# Tuning an antibody Fv against a DUF4258 protein

The target is a DUF4258 domain-containing protein from unclassified Betaproteobacteria: MEVAAMATYFTEHARARMQQRGISAAAIDMLLSYGRTSHDHHGGEIVFFDKAARERLAKQDPAAARLARTYAVLGSDGMVVTVGHRYRRIRH

The starting Fv, numbered sequentially along each chain, is: VH: EVQLQQSGTVLARPGASVKMSCEASGYTFTSYAMHWLKKRPGQGLEWIGTIFLSNLFASYNQRFKGKAKLTAVTSTSTAYMELSSLTNEDSAVYYCTREGRYDYRNIGSEYWGQGTTLTVSS VL: DIQMTQTTSSLSASLGDRVTISCRASQDIDSRLTWYQQKPDGTVKLLIYYANKLYSGVPSRFSGSGSGTDYSLTISNLEQEDVANYFCQQAYTLLLTFGGGTKLEIK

Folding the sequences together gives this model.
Amino acid sequence: MEVAAMATYFTEHARARMQQRGISAAAIDMLLSYGRTSHDHHGGEIVFFDKAARERLAKQDPAAARLARTYAVLGSDGMVVTVGHRYRRIRH
Amino acid sequence: EVQLQQSGTVLARPGASVKMSCEASGYTFTSYAMHWLKKRPGQGLEWIGTIFLSNLFASYNQRFKGKAKLTAVTSTSTAYMELSSLTNEDSAVYYCTREGRYDYRNIGSEYWGQGTTLTVSS
Amino acid sequence: DIQMTQTTSSLSASLGDRVTISCRASQDIDSRLTWYQQKPDGTVKLLIYYANKLYSGVPSRFSGSGSGTDYSLTISNLEQEDVANYFCQQAYTLLLTFGGGTKLEIK
Repeated sequence: MEVAAMATYFTEHARARMQQRGISAAAIDMLLSYGRTSHDHHGGEIVFFDKAARERLAKQDPAAARLARTYAVLGSDGMVVTVGHRYRRIRH
Repeated sequence: EVQLQQSGTVLARPGASVKMSCEASGYTFTSYAMHWLKKRPGQGLEWIGTIFLSNLFASYNQRFKGKAKLTAVTSTSTAYMELSSLTNEDSAVYYCTREGRYDYRNIGSEYWGQGTTLTVSS
Repeated sequence: DIQMTQTTSSLSASLGDRVTISCRASQDIDSRLTWYQQKPDGTVKLLIYYANKLYSGVPSRFSGSGSGTDYSLTISNLEQEDVANYFCQQAYTLLLTFGGGTKLEIK
């Protein structure tokens, strides 16, 4: 029976990127819970919100929508290996 | 075993505030998001908001902004919801639920508290 | 908001029967649909996630199907313990929305 425990693990590189780019752990938790997943040609997975999802979040909660410009790259073991912003950040 | 123990029944007057609790046990509190839901008689469940316990960020249904405030104390593994400026419309059963994720995807509310009944009357 | 509709509010059936409970979303939710059972004592259990995936420990007589906007929960070989309220939830967006529920009773 598969155990579906969700412990989120970050590489040292991913943690550095989170600090450099102001990406919170909550943004990554939201991505993993509600994001869309796509795979790359190297066996990795990219988790992100598409444009329609970000627009829905903006109507529902603008504060949450600001977190939705984040993406994460997962390794084959589910570890978060890097993070970033998909679109140009607007400073406030 | 995973358990969500909610605080007891509250009787309140219009205009007051109430703070109810949800004490979690049996898992790592900060690893999962927690939802708060409202249930009035004869109506379906309504989402109030979600607190992401990894850094205490809360996201709200716009209908409940200014009405509800979600907080938590990680050292006691307890989440809280404060409802302010109470009216008769706030009379309901309120649930806390723990979000589940399987294979890095949300599966819904995996564990449910027993509910807290709030009655607002003049 | 994504509206979730369960048009049947109550359903009566016999032991051993096969029943189907429907849930409709107001827009495509990409099979991000969860089914719950609420027993008469108030306890709530997750039954099915992602429209058709059986949660751990749930009997195999429960199954889910559907895609897009139309989803169903099927209970085969009904047992007395299946007396409960069954409701759906979309997990497609952070703003969670729920069906109104279908109460199942055994004749």

All structures and binding effects described here are computed predictions, not laboratory measurements.

1. VH Arg105 brushes target Leu32 and Ser33. True or false: VH Arg105→Lys weakens binding? False; predicted binding barely shifts. The lysine grazes target Leu32 and Thr37, suggesting that either positive side chain will do. The starting design remains the incumbent, the best so far and the base for the next variant.

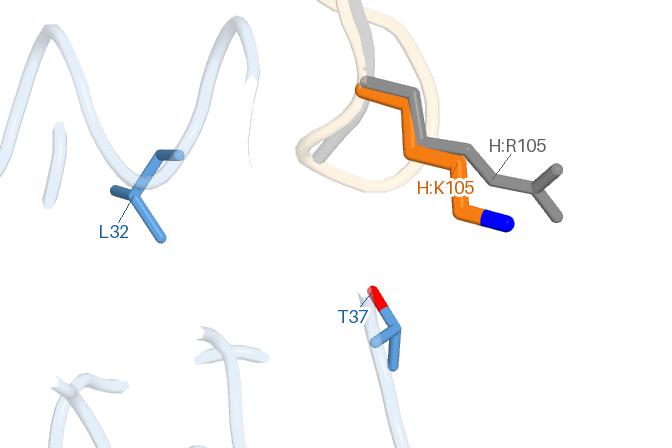
VH Arg105→Lys beside target Leu32 and Thr37, with the old side chain gray, the new one orange and target residues blue. These views use one predicted model apiece and draw its polar contacts as dashes; only those that persist from model to model count as bonds in the text.

2. VL Thr93, in CDR-L3, rests against target Arg56. Does the VL Thr93→Asp variant outperform the incumbent at binding? Yes, it is predicted to. The aspartate forms a salt bridge with Arg56, and pairing opposite charges probably explains the gain. This variant becomes the incumbent.

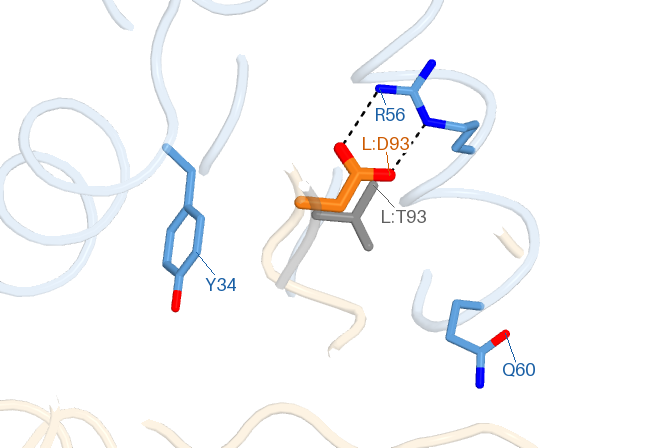
VL Thr93→Asp with target Tyr34, Arg56 and Gln60.

3. VH Ser31 has no steady target contact, while VL Tyr92 grazes target Tyr34 and Arg56. How does VH Ser31→Gly + VL Tyr92→Asp compare with the incumbent? Its predicted affinity falls far short. No reliable binding pose emerges, so contacts cannot explain the loss, and neither substitution can be singled out.

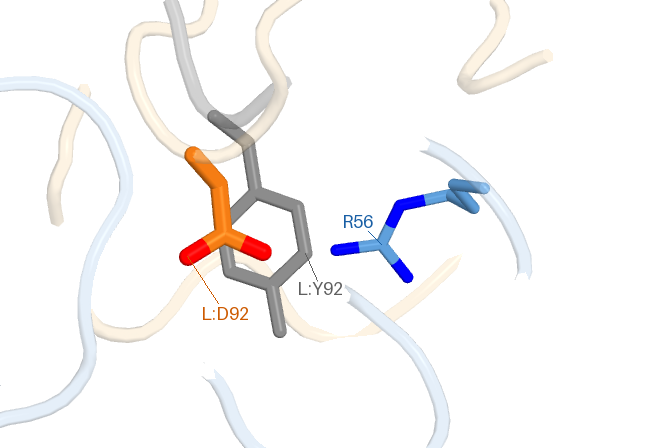
VL Tyr92→Asp with target Arg56.

4. VH Phe57, in CDR-H2, lies against target Ala63, Ala64 and Leu67. Is VH Phe57→Met positive, negative or null for affinity? Strongly negative, the prediction says. The Fv can no longer be placed with confidence. A flexible methionine may cover this nonpolar helical patch less well than a flat ring.

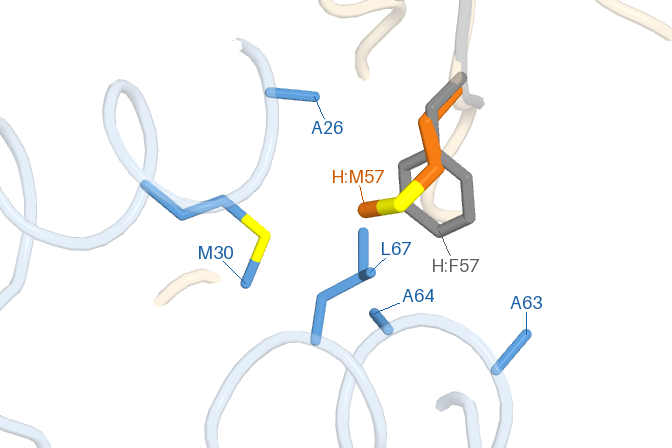
VH Phe57→Met overlaid on the incumbent's pose, with target Ala26, Met30, Ala63, Ala64 and Leu67.

5. VH Asp103, in CDR-H3, has no steady partner, and VL Leu96, in CDR-L3, only just reaches target Tyr34. What does VH Asp103→Arg + VL Leu96→Trp do to binding strength? Computed binding strength increases. The arginine forms a salt bridge with target Glu45, which the aspartate may have repelled. The tryptophan hydrogen-bonds to Tyr34, something a leucine side chain cannot do. Either or both could account for the gain, and both carry forward in the new incumbent.

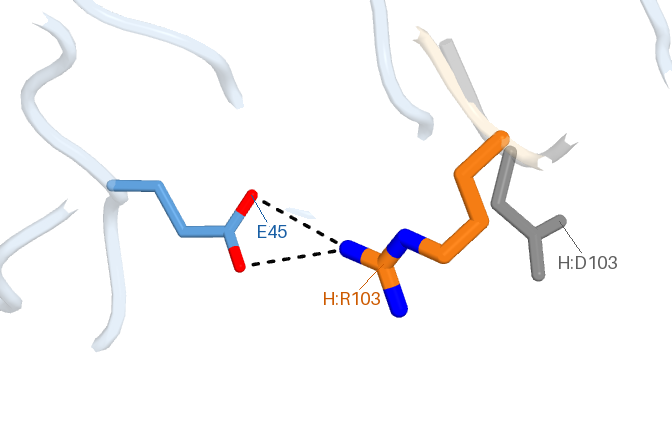
VH Asp103→Arg with target Glu45.

6. VH Phe52, in CDR-H2, presses against Ala26, Asp29 and Met30 on a target helix. What's the likely effect of VH Phe52→Val? A large predicted loss in binding. The variant has no dependable pose, perhaps because valine is too short to span the surface the ring covers.

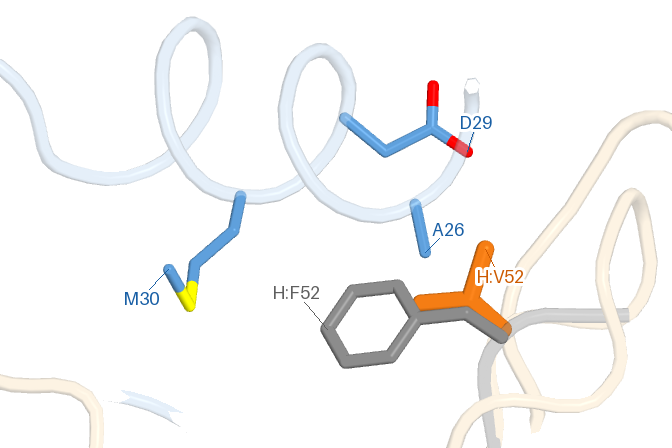
VH Phe52→Val overlaid on the incumbent's pose, with target Ala26, Asp29 and Met30.

7. VH Phe57 now touches target Ala26 as well as Ala63, Ala64 and Leu67. True or false: VH Phe57→Ile weakens binding? True, modelled binding becomes much weaker. As with methionine, the pose is uncertain. Being hydrophobic seems insufficient here, and the ring's shape probably matters.

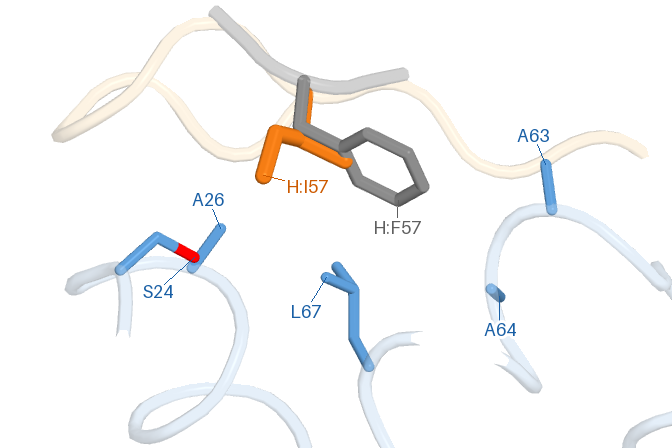
VH Phe57→Ile overlaid on the incumbent's pose, with target Ser24, Ala26, Ala63, Ala64 and Leu67.

8. VH Ser59, in CDR-H2, hydrogen-bonds to target Asp61. Does the VH Ser59→Tyr variant outperform the incumbent? No, it is predicted to underperform badly. The tyrosine leans on target Leu57 and Gln60 but loses the bond to Asp61, and VL Asp93 loses its hydrogen bond to Gln60. The bulky ring seems to disrupt polar contacts worth more than its added packing.

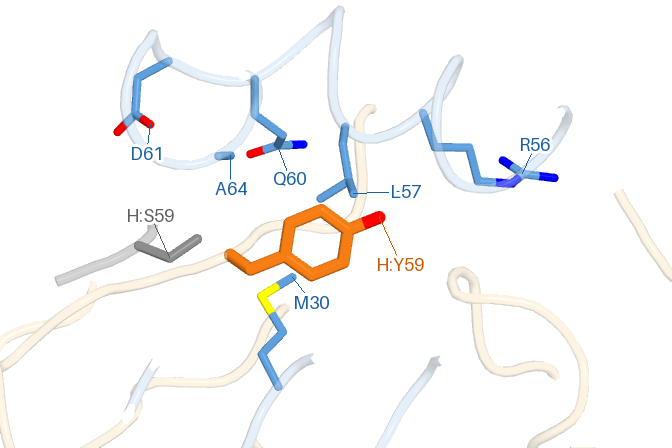
VH Ser59→Tyr with target Met30, Arg56, Leu57, Gln60, Asp61 and Ala64.

9. VH Phe52 covers target Ala26, Asp29 and Met30. How does VH Phe52→Met compare with the incumbent? Its expected affinity is far lower, and no convincing pose emerges. Methionine reaches farther than valine yet also fails, suggesting that this helix favors a broad aromatic face.

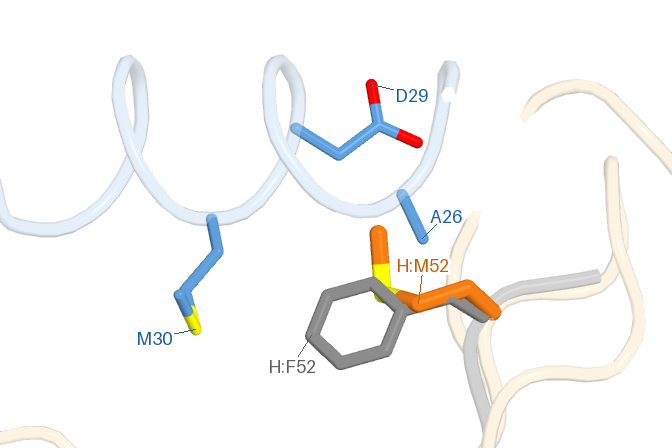
VH Phe52→Met overlaid on the incumbent's pose, with target Ala26, Asp29 and Met30.

10. VH Tyr104, in CDR-H3, nestles against target Leu32, Val47 and Leu74 and hydrogen-bonds to Thr37 and Glu45. Is VH Tyr104→Arg positive, negative or null for predicted affinity? Null, most likely. The arginine lies against target Gly78 and bonds to its backbone, while VH Arg105 trades a hydrogen bond with target Thr37 for one with the Ser33 backbone. The new contacts may offset the lost ones. The incumbent stays.

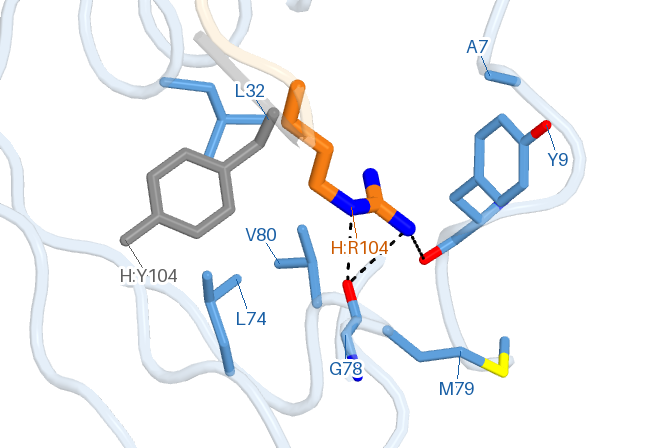
VH Tyr104→Arg with target Ala7, Tyr9, Leu32, Leu74, Gly78, Met79 and Val80.

11. VH Ser59 bonds to target Asp61, and VH Tyr104 occupies the patch around target Val47. How does VH Ser59→Glu + VH Tyr104→Trp affect binding strength? Modelled strength decreases sharply, leaving no trustworthy pose. Glutamate could repel Asp61, or tryptophan could fit poorly, but the pair cannot separate these explanations.

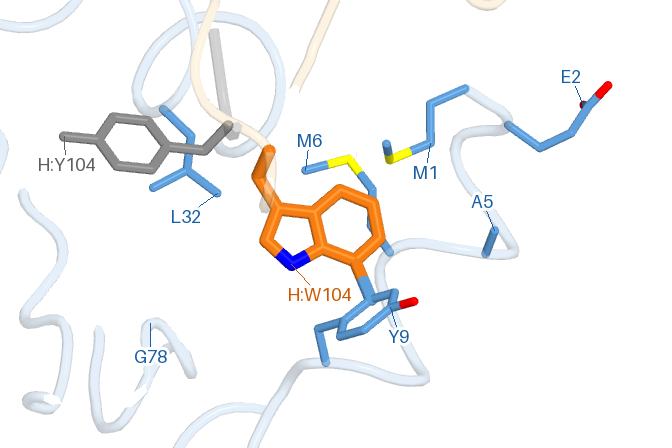
VH Tyr104→Trp with target Met1, Glu2, Ala5, Met6, Tyr9, Leu32 and Gly78.

12. VH His35, in CDR-H1, makes glancing contact with target Tyr34. What's the likely effect of VH His35→Asn? No real change in predicted binding. The asparagine has no steady target contact, so the histidine's light touch probably contributes little. The substitution is not kept.

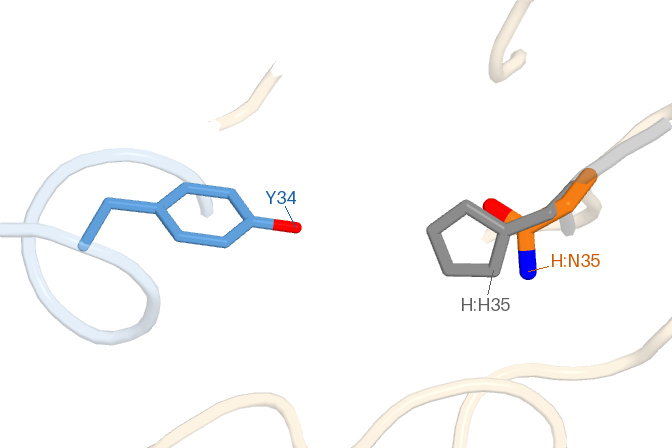
VH His35→Asn with target Tyr34.

13. VH Tyr32, also in CDR-H1, skims target Met6. True or false: VH Tyr32→Arg weakens binding? False; computed binding hardly moves. The arginine finds no lasting partner, as might be expected at the fringe of an interface. The incumbent stands.

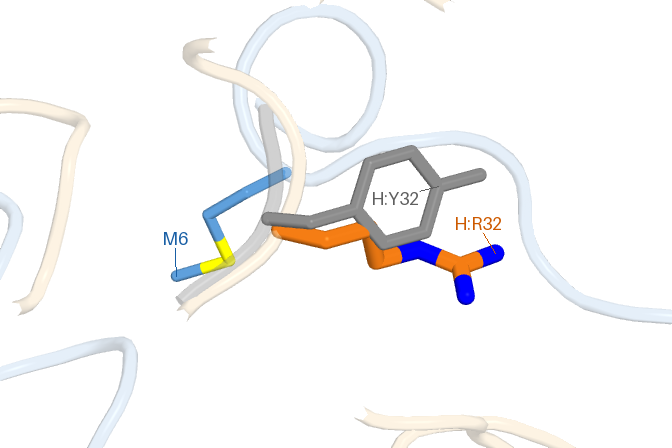
VH Tyr32→Arg with target Met6.

14. VH Ser59 bonds to target Asp61, while VH Tyr104 contacts target Leu32, Thr37, Glu45, Val47 and Leu74. Does VH Ser59→Asn + VH Tyr104→Ala outperform the incumbent? No, its predicted binding is far weaker. The asparagine loses the Asp61 bond and only brushes the target, and the alanine meets target Tyr9. The pose shifts, with VH Phe52 leaving target Ala26 and VH Phe57 leaving target Ala63 and Leu67. That displacement may explain the loss, though either substitution could cause it.

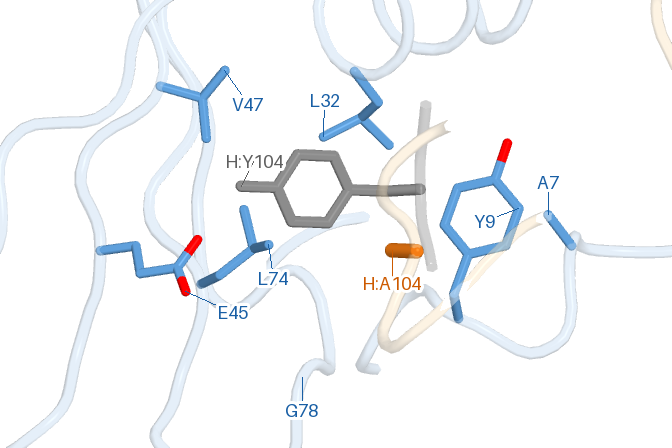
VH Tyr104→Ala with target Ala7, Tyr9, Leu32, Glu45, Val47, Leu74 and Gly78.

15. VH Tyr102 grazes target Glu2 and Ala4, while VL Leu94 sits against target Tyr34 and Leu57. How does VH Tyr102→Leu + VL Leu94→Tyr compare with the incumbent? Its computed affinity falls far short. The complex is too uncertain to interpret, and this variant alone cannot show which substitution is responsible.

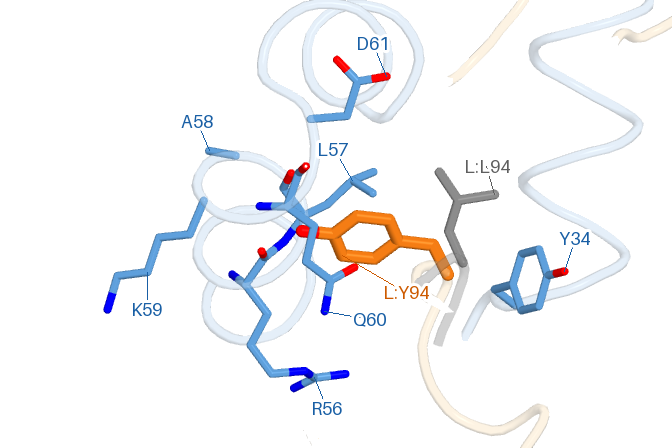
VL Leu94→Tyr overlaid on the incumbent's pose, with target Tyr34 and Arg56 through Asp61.

16. VL Leu94, in CDR-L3, contacts target Tyr34 and Leu57. Is VL Leu94→Tyr alone positive, negative or null for predicted affinity? Strongly negative, most likely. The tyrosine keeps those partners, adds target Met30 and Gln60, and hydrogen-bonds to Asp61. However, VH Phe57 loses target Ala63 and Ala64, and VH Asn106 loses target Tyr34. The larger side chain appears to gain contacts at its neighbors' expense, which could also account for the previous variant's loss.

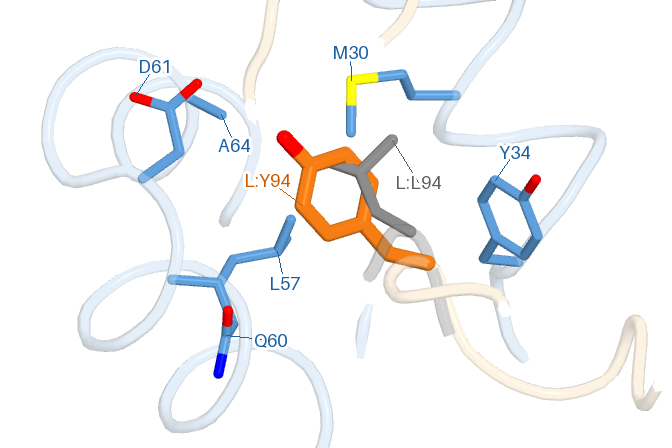
VL Leu94→Tyr with target Met30, Tyr34, Leu57, Gln60, Asp61 and Ala64.

17. VH Ser31 now lightly touches target Met6, and VH Asn55 skims target Ser24 and Ala26. What does VH Ser31→Asp + VH Asn55→Asp do to binding strength? Predicted strength is essentially unaffected. VH Asp31 rests on target Ala5, and VH Asp55 hydrogen-bonds to the backbone of target Ala25 and Ala26. The cost of stripping water from the new charges may cancel the benefit. Neither substitution is kept.

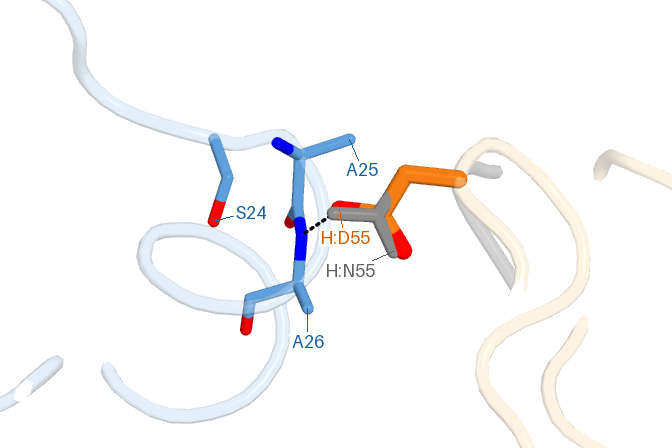
VH Asn55→Asp with target Ser24, Ala25 and Ala26.

The best design overall is variant 5, which carries VL Thr93→Asp + VH Asp103→Arg + VL Leu96→Trp. It is predicted to bind far better than the start, with moderate confidence in the modelled interface.

Its sequence is: VH: EVQLQQSGTVLARPGASVKMSCEASGYTFTSYAMHWLKKRPGQGLEWIGTIFLSNLFASYNQRFKGKAKLTAVTSTSTAYMELSSLTNEDSAVYYCTREGRYRYRNIGSEYWGQGTTLTVSS VL: DIQMTQTTSSLSASLGDRVTISCRASQDIDSRLTWYQQKPDGTVKLLIYYANKLYSGVPSRFSGSGSGTDYSLTISNLEQEDVANYFCQQAYDLLWTFGGGTKLEIK

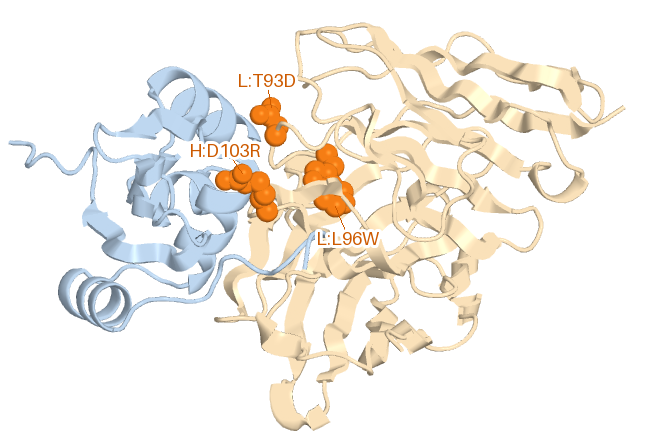
The final complex, with the target pale blue, the binder pale orange and the side chains that differ from the start as orange spheres.

The predictions favor aromatic rings against this target's helices: VH Phe52 on target Ala26, Asp29 and Met30, and VH Phe57 on target Ala63, Ala64 and Leu67. They also favor a small hydrogen-bond donor, VH Ser59, beside target Asp61, and a medium-sized nonpolar residue, VL Leu94, against target Tyr34 and Leu57.

Around that core, the predicted gains come with polar partners. VL Asp93 suits target Arg56, while VH Arg103 and VL Trp96, tested only together, engage target Glu45 and Tyr34 respectively. VH position 104 accepts tyrosine or arginine, and the single substitutions at VH 32, 35 and 105 make little difference.

The predictions argue against trading either phenylalanine for a nonaromatic side chain, or putting a bulky ring at VH 59 or VL 94, where new contacts appear to displace more useful ones.